Side-chain replacements in an antibody Fv directed at ribosomal protein bS6

The target was small ribosomal subunit protein bS6 from Thermoactinomycetaceae: MSKYEIMFIVRPNVEEEKLTDARNKIQDVINQRGGQITETNDMGRRRFAYVINHDQQKYHEGLYTVYQFETTDASTLTELDRVINIDDRIIRHLTINLDEK

The starting Fv, numbered sequentially along each chain, was: VH: EVQLLESGGGLVQPGGSLRLSCAASGFDFSIYDMSWVRQAPGKGLEWVSSINHDGGETYYADSVKGRFTISRDNSKNTLYLQMNSLRAEDTAVYYCARDNAVFSGFQHFFSVWGQGTTVTVSS VL: QAVLTQPASLSASPGASASLTCTLRSGLSVDFVMIYWYQQKPGSPPQYLLRYLTDSLKQQGSGVPSRFSGSKDASANAGILLISGLQSEDEADYYCMIALDDSNVFGGGTKLTVL

Computed backbone of the complex, before any changes:
Amino acid sequence: MSKYEIMFIVRPNVEEEKLTDARNKIQDVINQRGGQITETNDMGRRRFAYVINHDQQKYHEGLYTVYQFETTDASTLTELDRVINIDDRIIRHLTINLDEK
Amino acid sequence: EVQLLESGGGLVQPGGSLRLSCAASGFDFSIYDMSWVRQAPGKGLEWVSSINHDGGETYYADSVKGRFTISRDNSKNTLYLQMNSLRAEDTAVYYCARDNAVFSGFQHFFSVWGQGTTVTVSS
Amino acid sequence: QAVLTQPASLSASPGASASLTCTLRSGLSVDFVMIYWYQQKPGSPPQYLLRYLTDSLKQQGSGVPSRFSGSKDASANAGILLISGLQSEDEADYYCMIALDDSNVFGGGTKLTVL
């Protein structure tokens, strides 16, 4: 099992139901690929240090969510990237490998 | 094991060129962003350049823009830095560094570093 | 104006604590940036220590002792690396770093001496 963290940022103006749906979609990708979410963190609304340009819109803040997870299947990372890139609610994401050595 | 090995450093006169290489092994090179970081003798760290996992986005420090070109060849697990119009202030140890971000396009932190290759620019 | 400012040197006794600061220039708020910390010993490449955004989003590098921790002082607009229980092997250069939209910026580094 390799350890990862995904941070993703949702548009500041989405309804809570749509935020929950985006979170569930990310969790489903991890779980369906034999992964395990080990920690969840709702960071709430946060300002950015710089402007994020996404779909010809400028954002100065967003709704942050962070999951730590483990997986043995590299397809988890590829599918996360694919699912997030087609979801217009998610304006930024970062997946980090926590196994540095 | 995860390893980065730089090569191509040397002594060069001002105005000259060098090409640095960084051979990667022990991980899937094709999904990670990569960077060059340099350190002049007795000085601190300076970020030089970064490139995303597929080579589609490149970034440069103002001090090297227009003179240096970062590139990668994922089929050879190799990162490159082409350095042109070299100046005395480019004298440094050049480190290859892996960003731990995967499929991101943002540079965040460098957990894997090579041992460095020395570039000396001197008349 | 330097983006990140670190004191050039700091001394502390074995067993004591050292508080290393990384001050952002005006126009940048420490509250909105992830602060990354690196250790470098003579003759070696840098080694990642930890990152800190908030108490809810922070991460210790693999194998980094728990006596290393990150925090922030908002009133000073600074990130802080705290090293408690100082040991002789903690004598090193320490760099902070932030990621901006299109660049990474290191501080000038602090040389920590353990006397």

None of these binders was made or assayed; all structures and binding effects are predictions.

The first candidate, VL L57Y, was predicted to bind better than the starting design. In CDR-L2, VL Leu57 had rested against target Met43 and Val66. Tyrosine kept those contacts and also reached target Glu5 with a hydrogen bond, suggesting that a ring with a polar tip suited this mixed strand surface. The replacement was carried forward.

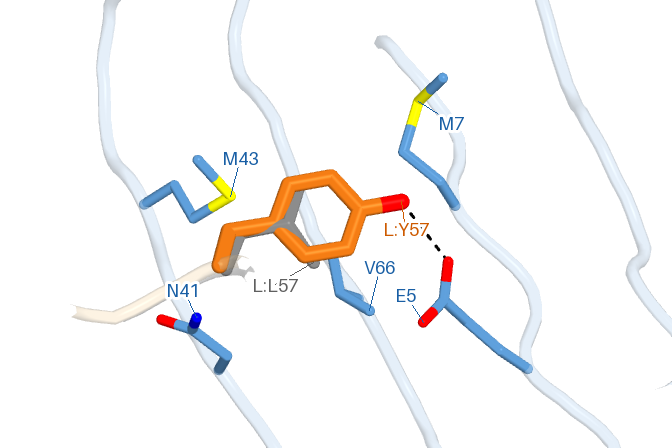
VL L57Y, with the old side chain in gray, the new one in orange, and target residues including Glu5, Met43 and Val66 in blue. In every panel, a dashed line is a polar contact in that particular model; some don't hold up in repeat predictions, and the text doesn't count them.

According to the structural model, VH V102L + VH S104V + VL L100Y decreased binding relative to the best design so far. In CDR-H3, VH Leu102 kept the backbone hydrogen bond to target Thr95 but moved from target Leu77 to Tyr4 and Thr95. The other two positions lost their glancing contacts, and VL Asp101 parted from target Tyr50 and Arg92. No single replacement could be blamed, and all were dropped.

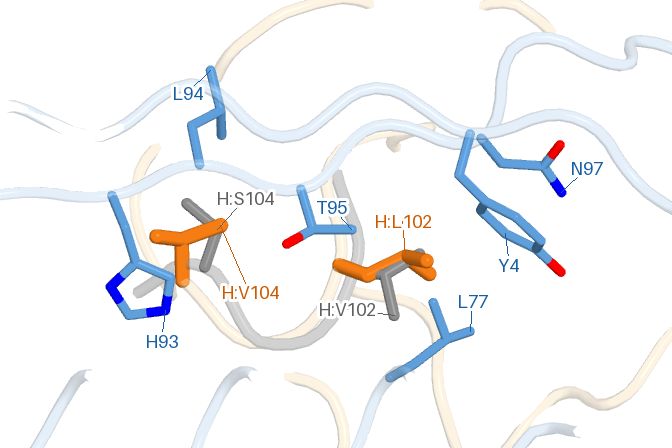
VH V102L + VH S104V beside target Tyr4, Leu77, His93, Leu94 and Thr95.

The model suggested that VL D101N left affinity where it was. This CDR-L3 residue still lay against target Tyr50, while its salt bridge to target Arg92 became a hydrogen bond. A neutral polar partner apparently served about as well as a charged one, and aspartate was retained.

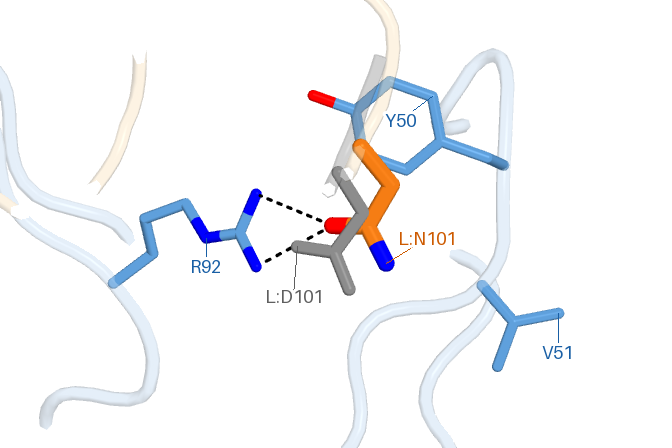
VL D101N with target Tyr50, Val51 and Arg92.

With VH N100T applied, predicted binding was reduced. Threonine preserved the main-chain pairing of CDR-H3 with target Asn97 and touched target Ile96, but lacked the hydrogen bond from the asparagine side chain to the Asn97 backbone. That loss may have outweighed the new packing, although contacts around target Glu100 also rearranged. Asparagine stayed.

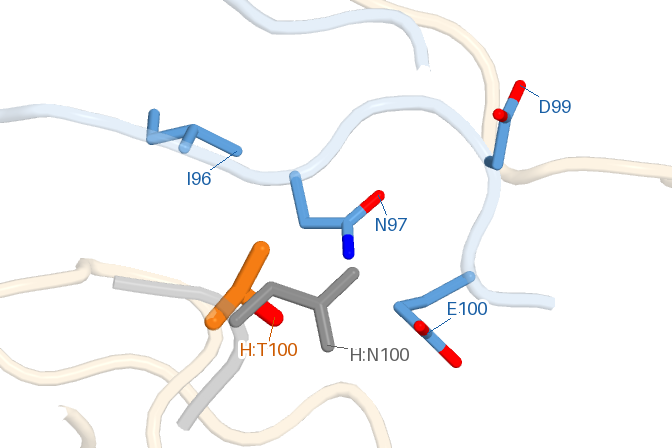
VH N100T near target Ile96, Asn97 and Glu100.

VL F32D appeared to improve modelled binding and was adopted. In CDR-L1, aspartate met the same target loop residues as phenylalanine had, Arg47, Phe48 and Ala49, while some contacts with target Glu100 were lost elsewhere. An acid may have been more comfortable near the arginine, but no salt bridge formed, and the contacts did not explain the gain.

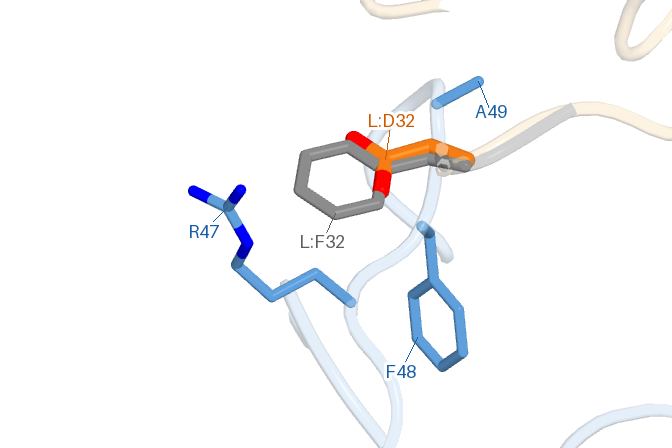
VL F32D alongside target Arg47, Phe48 and Ala49.

Relative to the best design so far, VH F103M was expected to bind about the same. Methionine at this CDR-H3 position covered the same helical patch, target Leu77, Thr78 and Asp81, implying that an aromatic ring was not required there. The replacement was not kept.

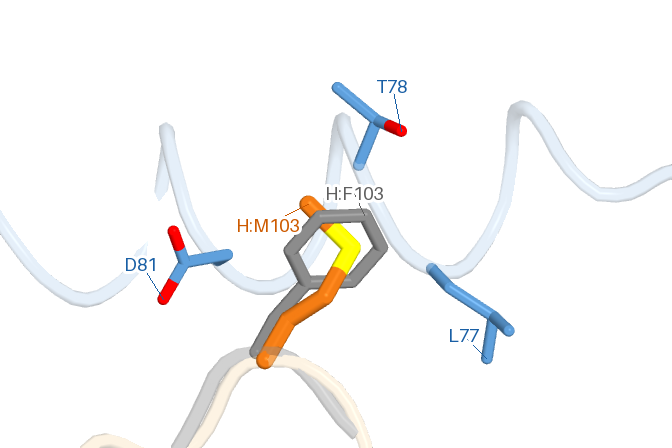
VH F103M with target Leu77, Thr78 and Asp81.

In the structural model, VH F103L + VH H108G + VH S111G increased binding, and this candidate became the best design so far. VH Leu103 held the same helical patch. VH Gly108 only grazed target Leu94, where histidine had been seated, and VH Gly111 brushed target Glu100. Nearby, VH Phe109 gained contact with that glutamate, while VL Asp32 left target Phe48. The glycines may have let CDR-H3 settle more favorably, but the contributions of the three replacements could not be separated.

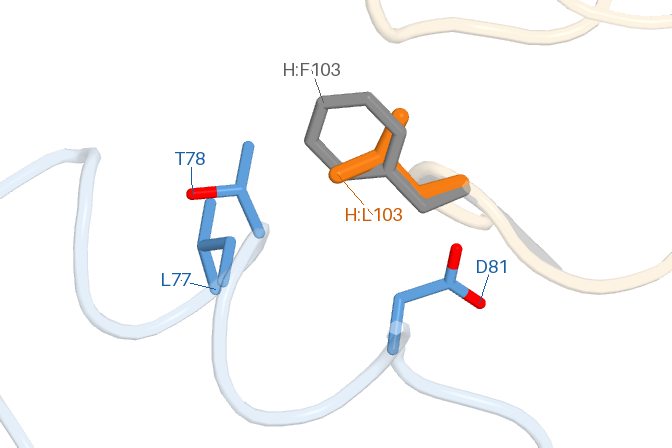
VH F103L with target Leu77, Thr78 and Asp81.

Modelling indicated that VL L53W left affinity about as before. In CDR-L2, tryptophan traded leucine's contact with target Arg46 for target Met43 and Tyr64, and the VL Asp31 backbone lost its hydrogen bond to the same arginine. Gains and losses plausibly cancelled, and leucine remained.

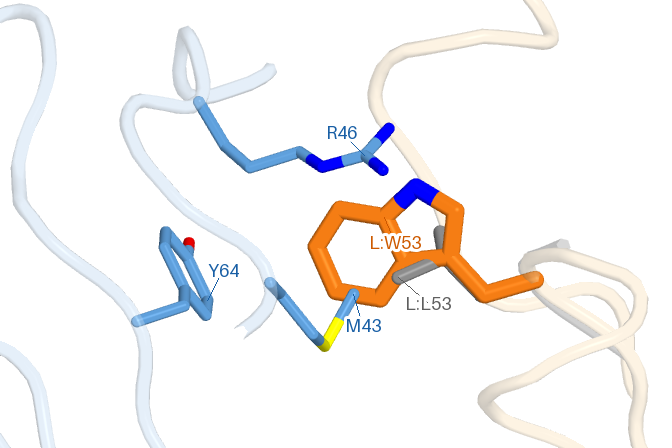
VL L53W among target Met43, Arg46 and Tyr64.

With VH G108Y in place, computed binding was greatly reduced. Tyrosine found no stable partner on the target, and VH Phe109 lost its contact with target Glu100. Histidine had been accommodated here earlier, but the larger ring may have disturbed the seating of CDR-H3 while offering nothing in return. Glycine was kept.

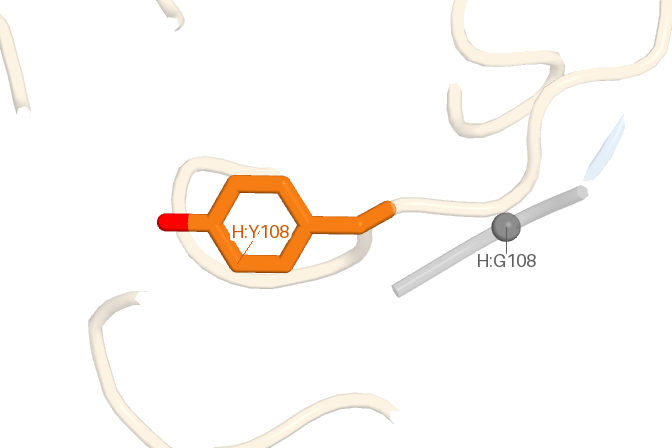
VH G108Y, with the old binder laid onto the new pose and no target residue close enough to draw.

VL L53F appeared to have no real effect on predicted binding. Phenylalanine maintained the contact with target Arg46 and added target Met43. As with tryptophan, a larger hydrophobic surface here seemed to bring no net benefit, and the candidate was set aside.

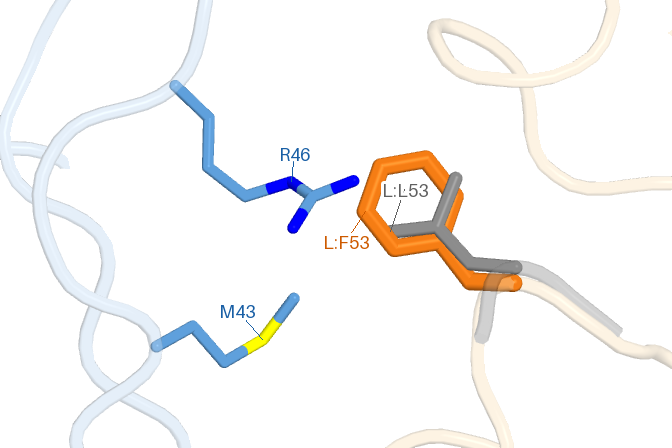
VL L53F beside target Met43 and Arg46.

Compared with the best design so far, VH N100Y + VH S104R + VL L100F was predicted to bind far worse, and the pose shifted. VH Tyr100 leaned on target Ile96 without asparagine's hydrogen bonds to target Asn97 and Asp99. VH Ser104 had nestled against target His93 and Leu94 and bonded to the Thr95 backbone, whereas arginine reached target Asn85 instead. VL Phe100 remained marginal. Loss of hydrogen bonding along the target backbone was a likely cause, although no replacement was tried alone. None was retained.

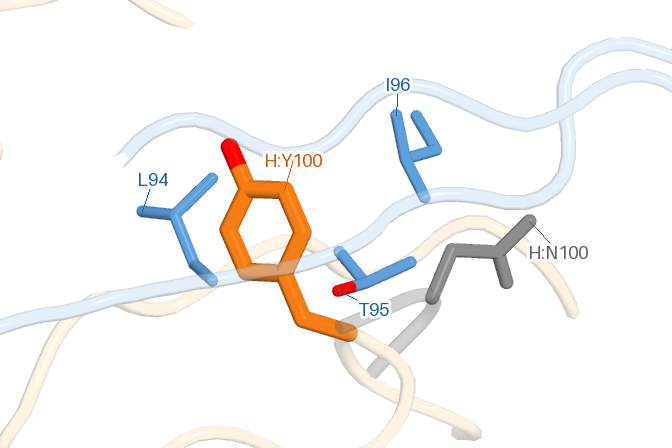
VH N100Y near target Leu94, Thr95 and Ile96, with the old binder laid onto the new pose.

According to the model, VL R51L decreased binding. This framework arginine had formed a salt bridge with target Glu5, while the shorter, uncharged leucine made no lasting contact. Hydrogen bonds from VH Tyr32 and the VH Asn100 backbone to target Asn97 also disappeared, though others formed elsewhere. The charge pair probably helped to position the Fv, and arginine was preserved.

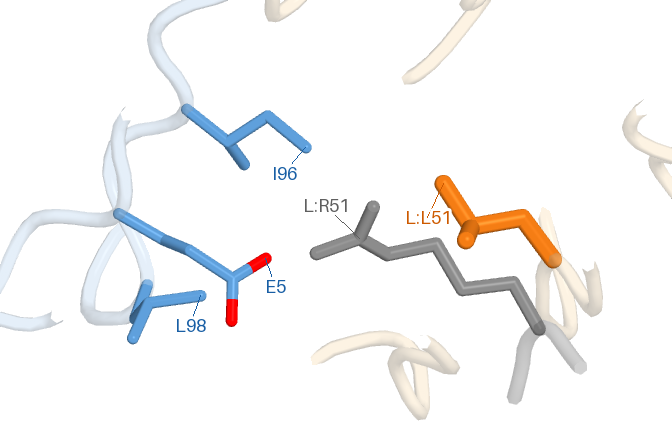
VL R51L with target Glu5, Ile96 and Leu98.

The model suggested that VH N52S left affinity essentially unchanged. Neither asparagine nor serine at this CDR-H2 position engaged the target steadily, consistent with a site outside the interface. The replacement was not carried forward.

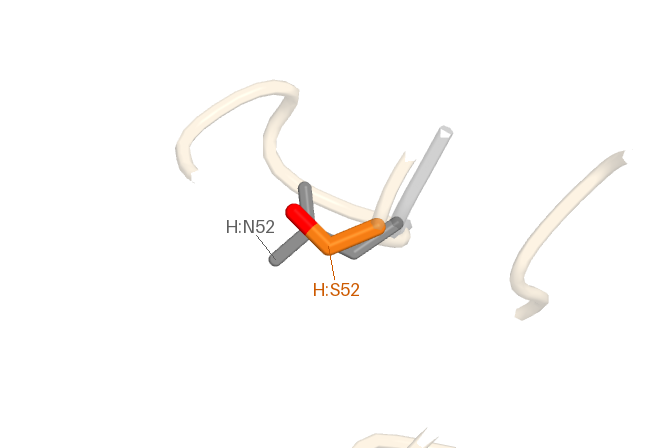
VH N52S, with no target residue near enough to be shown.

With VL R51P + VL L53E + VL D101E applied, expected binding was sharply reduced and the Fv changed pose. VL Pro51 lost the salt bridge to target Glu5, and VL Glu101 no longer met target Tyr50 or Arg92. VL Glu53 took over those last two partners, among other new contacts, in place of target Arg46. This rearrangement evidently did not compensate, but the damage could not be assigned to one replacement. The candidate was discarded.

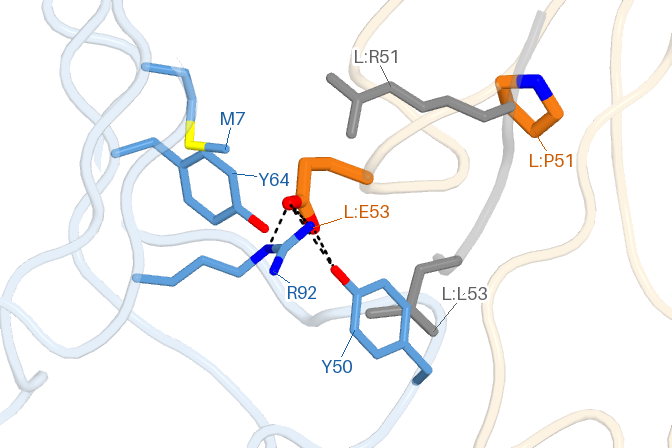
VL L53E + VL R51P with target Met7, Tyr50, Tyr64 and Arg92, the old binder being laid onto the new pose.

VH S104N + VL S56A + VL Y57L appeared to impair computed binding. VH Asn104 hydrogen-bonded to target His93 but gave up target Leu94 and Thr95. VL Ala56 kept its hydrogen bond to target Asn41, which ran through the binder backbone. VL Leu57 retained target Met43 and Val66 but lost Glu5 and Met7. Since tyrosine alone had outperformed leucine earlier, this reversal probably contributed. The combination was rejected.

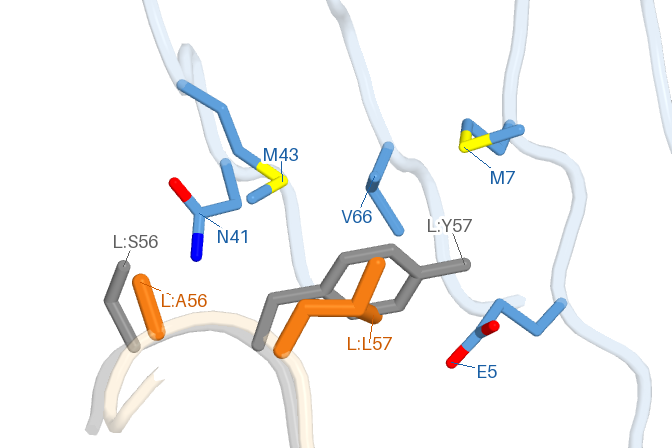
VL Y57L + VL S56A among target Glu5, Met7, Asn41, Met43 and Val66.

Relative to the best design so far, VH G105W was predicted to bind worse. Glycine had only skimmed target Leu94, whereas tryptophan lay against target His93. Elsewhere, VL Asp32 regained target Phe48, but VH Phe109 lost target Glu100. The added bulk may have strained the CDR-H3 conformation, and glycine stayed.

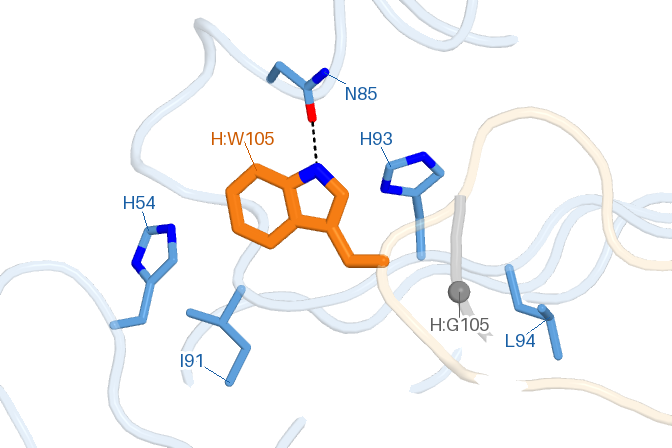
VH G105W with target Asn85, Ile91, His93 and Leu94.

The best design overall carried VH F103L + VH H108G + VH S111G + VL F32D + VL L57Y. It had a confidently modelled interface and was predicted to bind far better than the start. Its sequence was: VH: EVQLLESGGGLVQPGGSLRLSCAASGFDFSIYDMSWVRQAPGKGLEWVSSINHDGGETYYADSVKGRFTISRDNSKNTLYLQMNSLRAEDTAVYYCARDNAVLSGFQGFFGVWGQGTTVTVSS VL: QAVLTQPASLSASPGASASLTCTLRSGLSVDDVMIYWYQQKPGSPPQYLLRYLTDSYKQQGSGVPSRFSGSKDASANAGILLISGLQSEDEADYYCMIALDDSNVFGGGTKLTVL

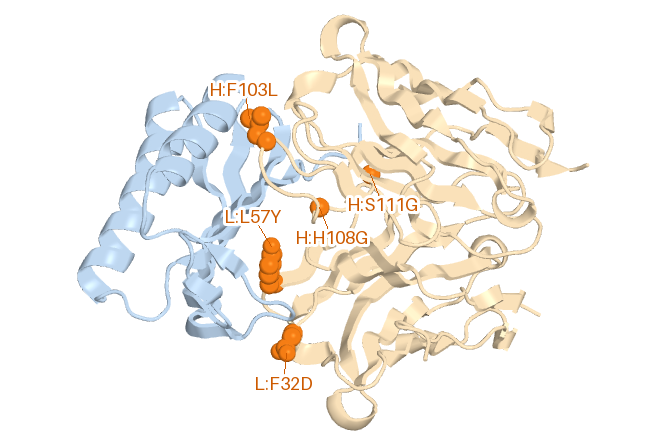
The whole final complex, with the target in pale blue, the binder in pale orange and side chains that differ from the start as orange spheres.

Taken together, the predictions favored a CDR-H3 that followed the target from His93 to Asp99, with VH Asn100, Val102 and Ser104 hydrogen-bonding to its backbone. Hydrophobic side chains flanked this stretch: VH Leu103 on the helix at target Leu77, where phenylalanine and methionine also fitted, and VH Phe109 on target Ile96 and Leu98. Glycine was preferred to tryptophan at VH 105 and to tyrosine at VH 108, while VH Gly111 was supported only as part of a combination.

In VL, the predictions favored a positive charge at 51 and a tyrosine at 57, both directed at target Glu5, with the ring also covering target Met7, Met43 and Val66. Aspartate was preferred to phenylalanine at VL 32, VL 53 accepted several hydrophobic residues, and VL 101 could meet target Arg92 with either aspartate or asparagine. The changes to avoid were those that removed the partners of target Glu5, broke the hydrogen bonds to the target backbone, or put large aromatic rings in place of VH Gly105 or Gly108.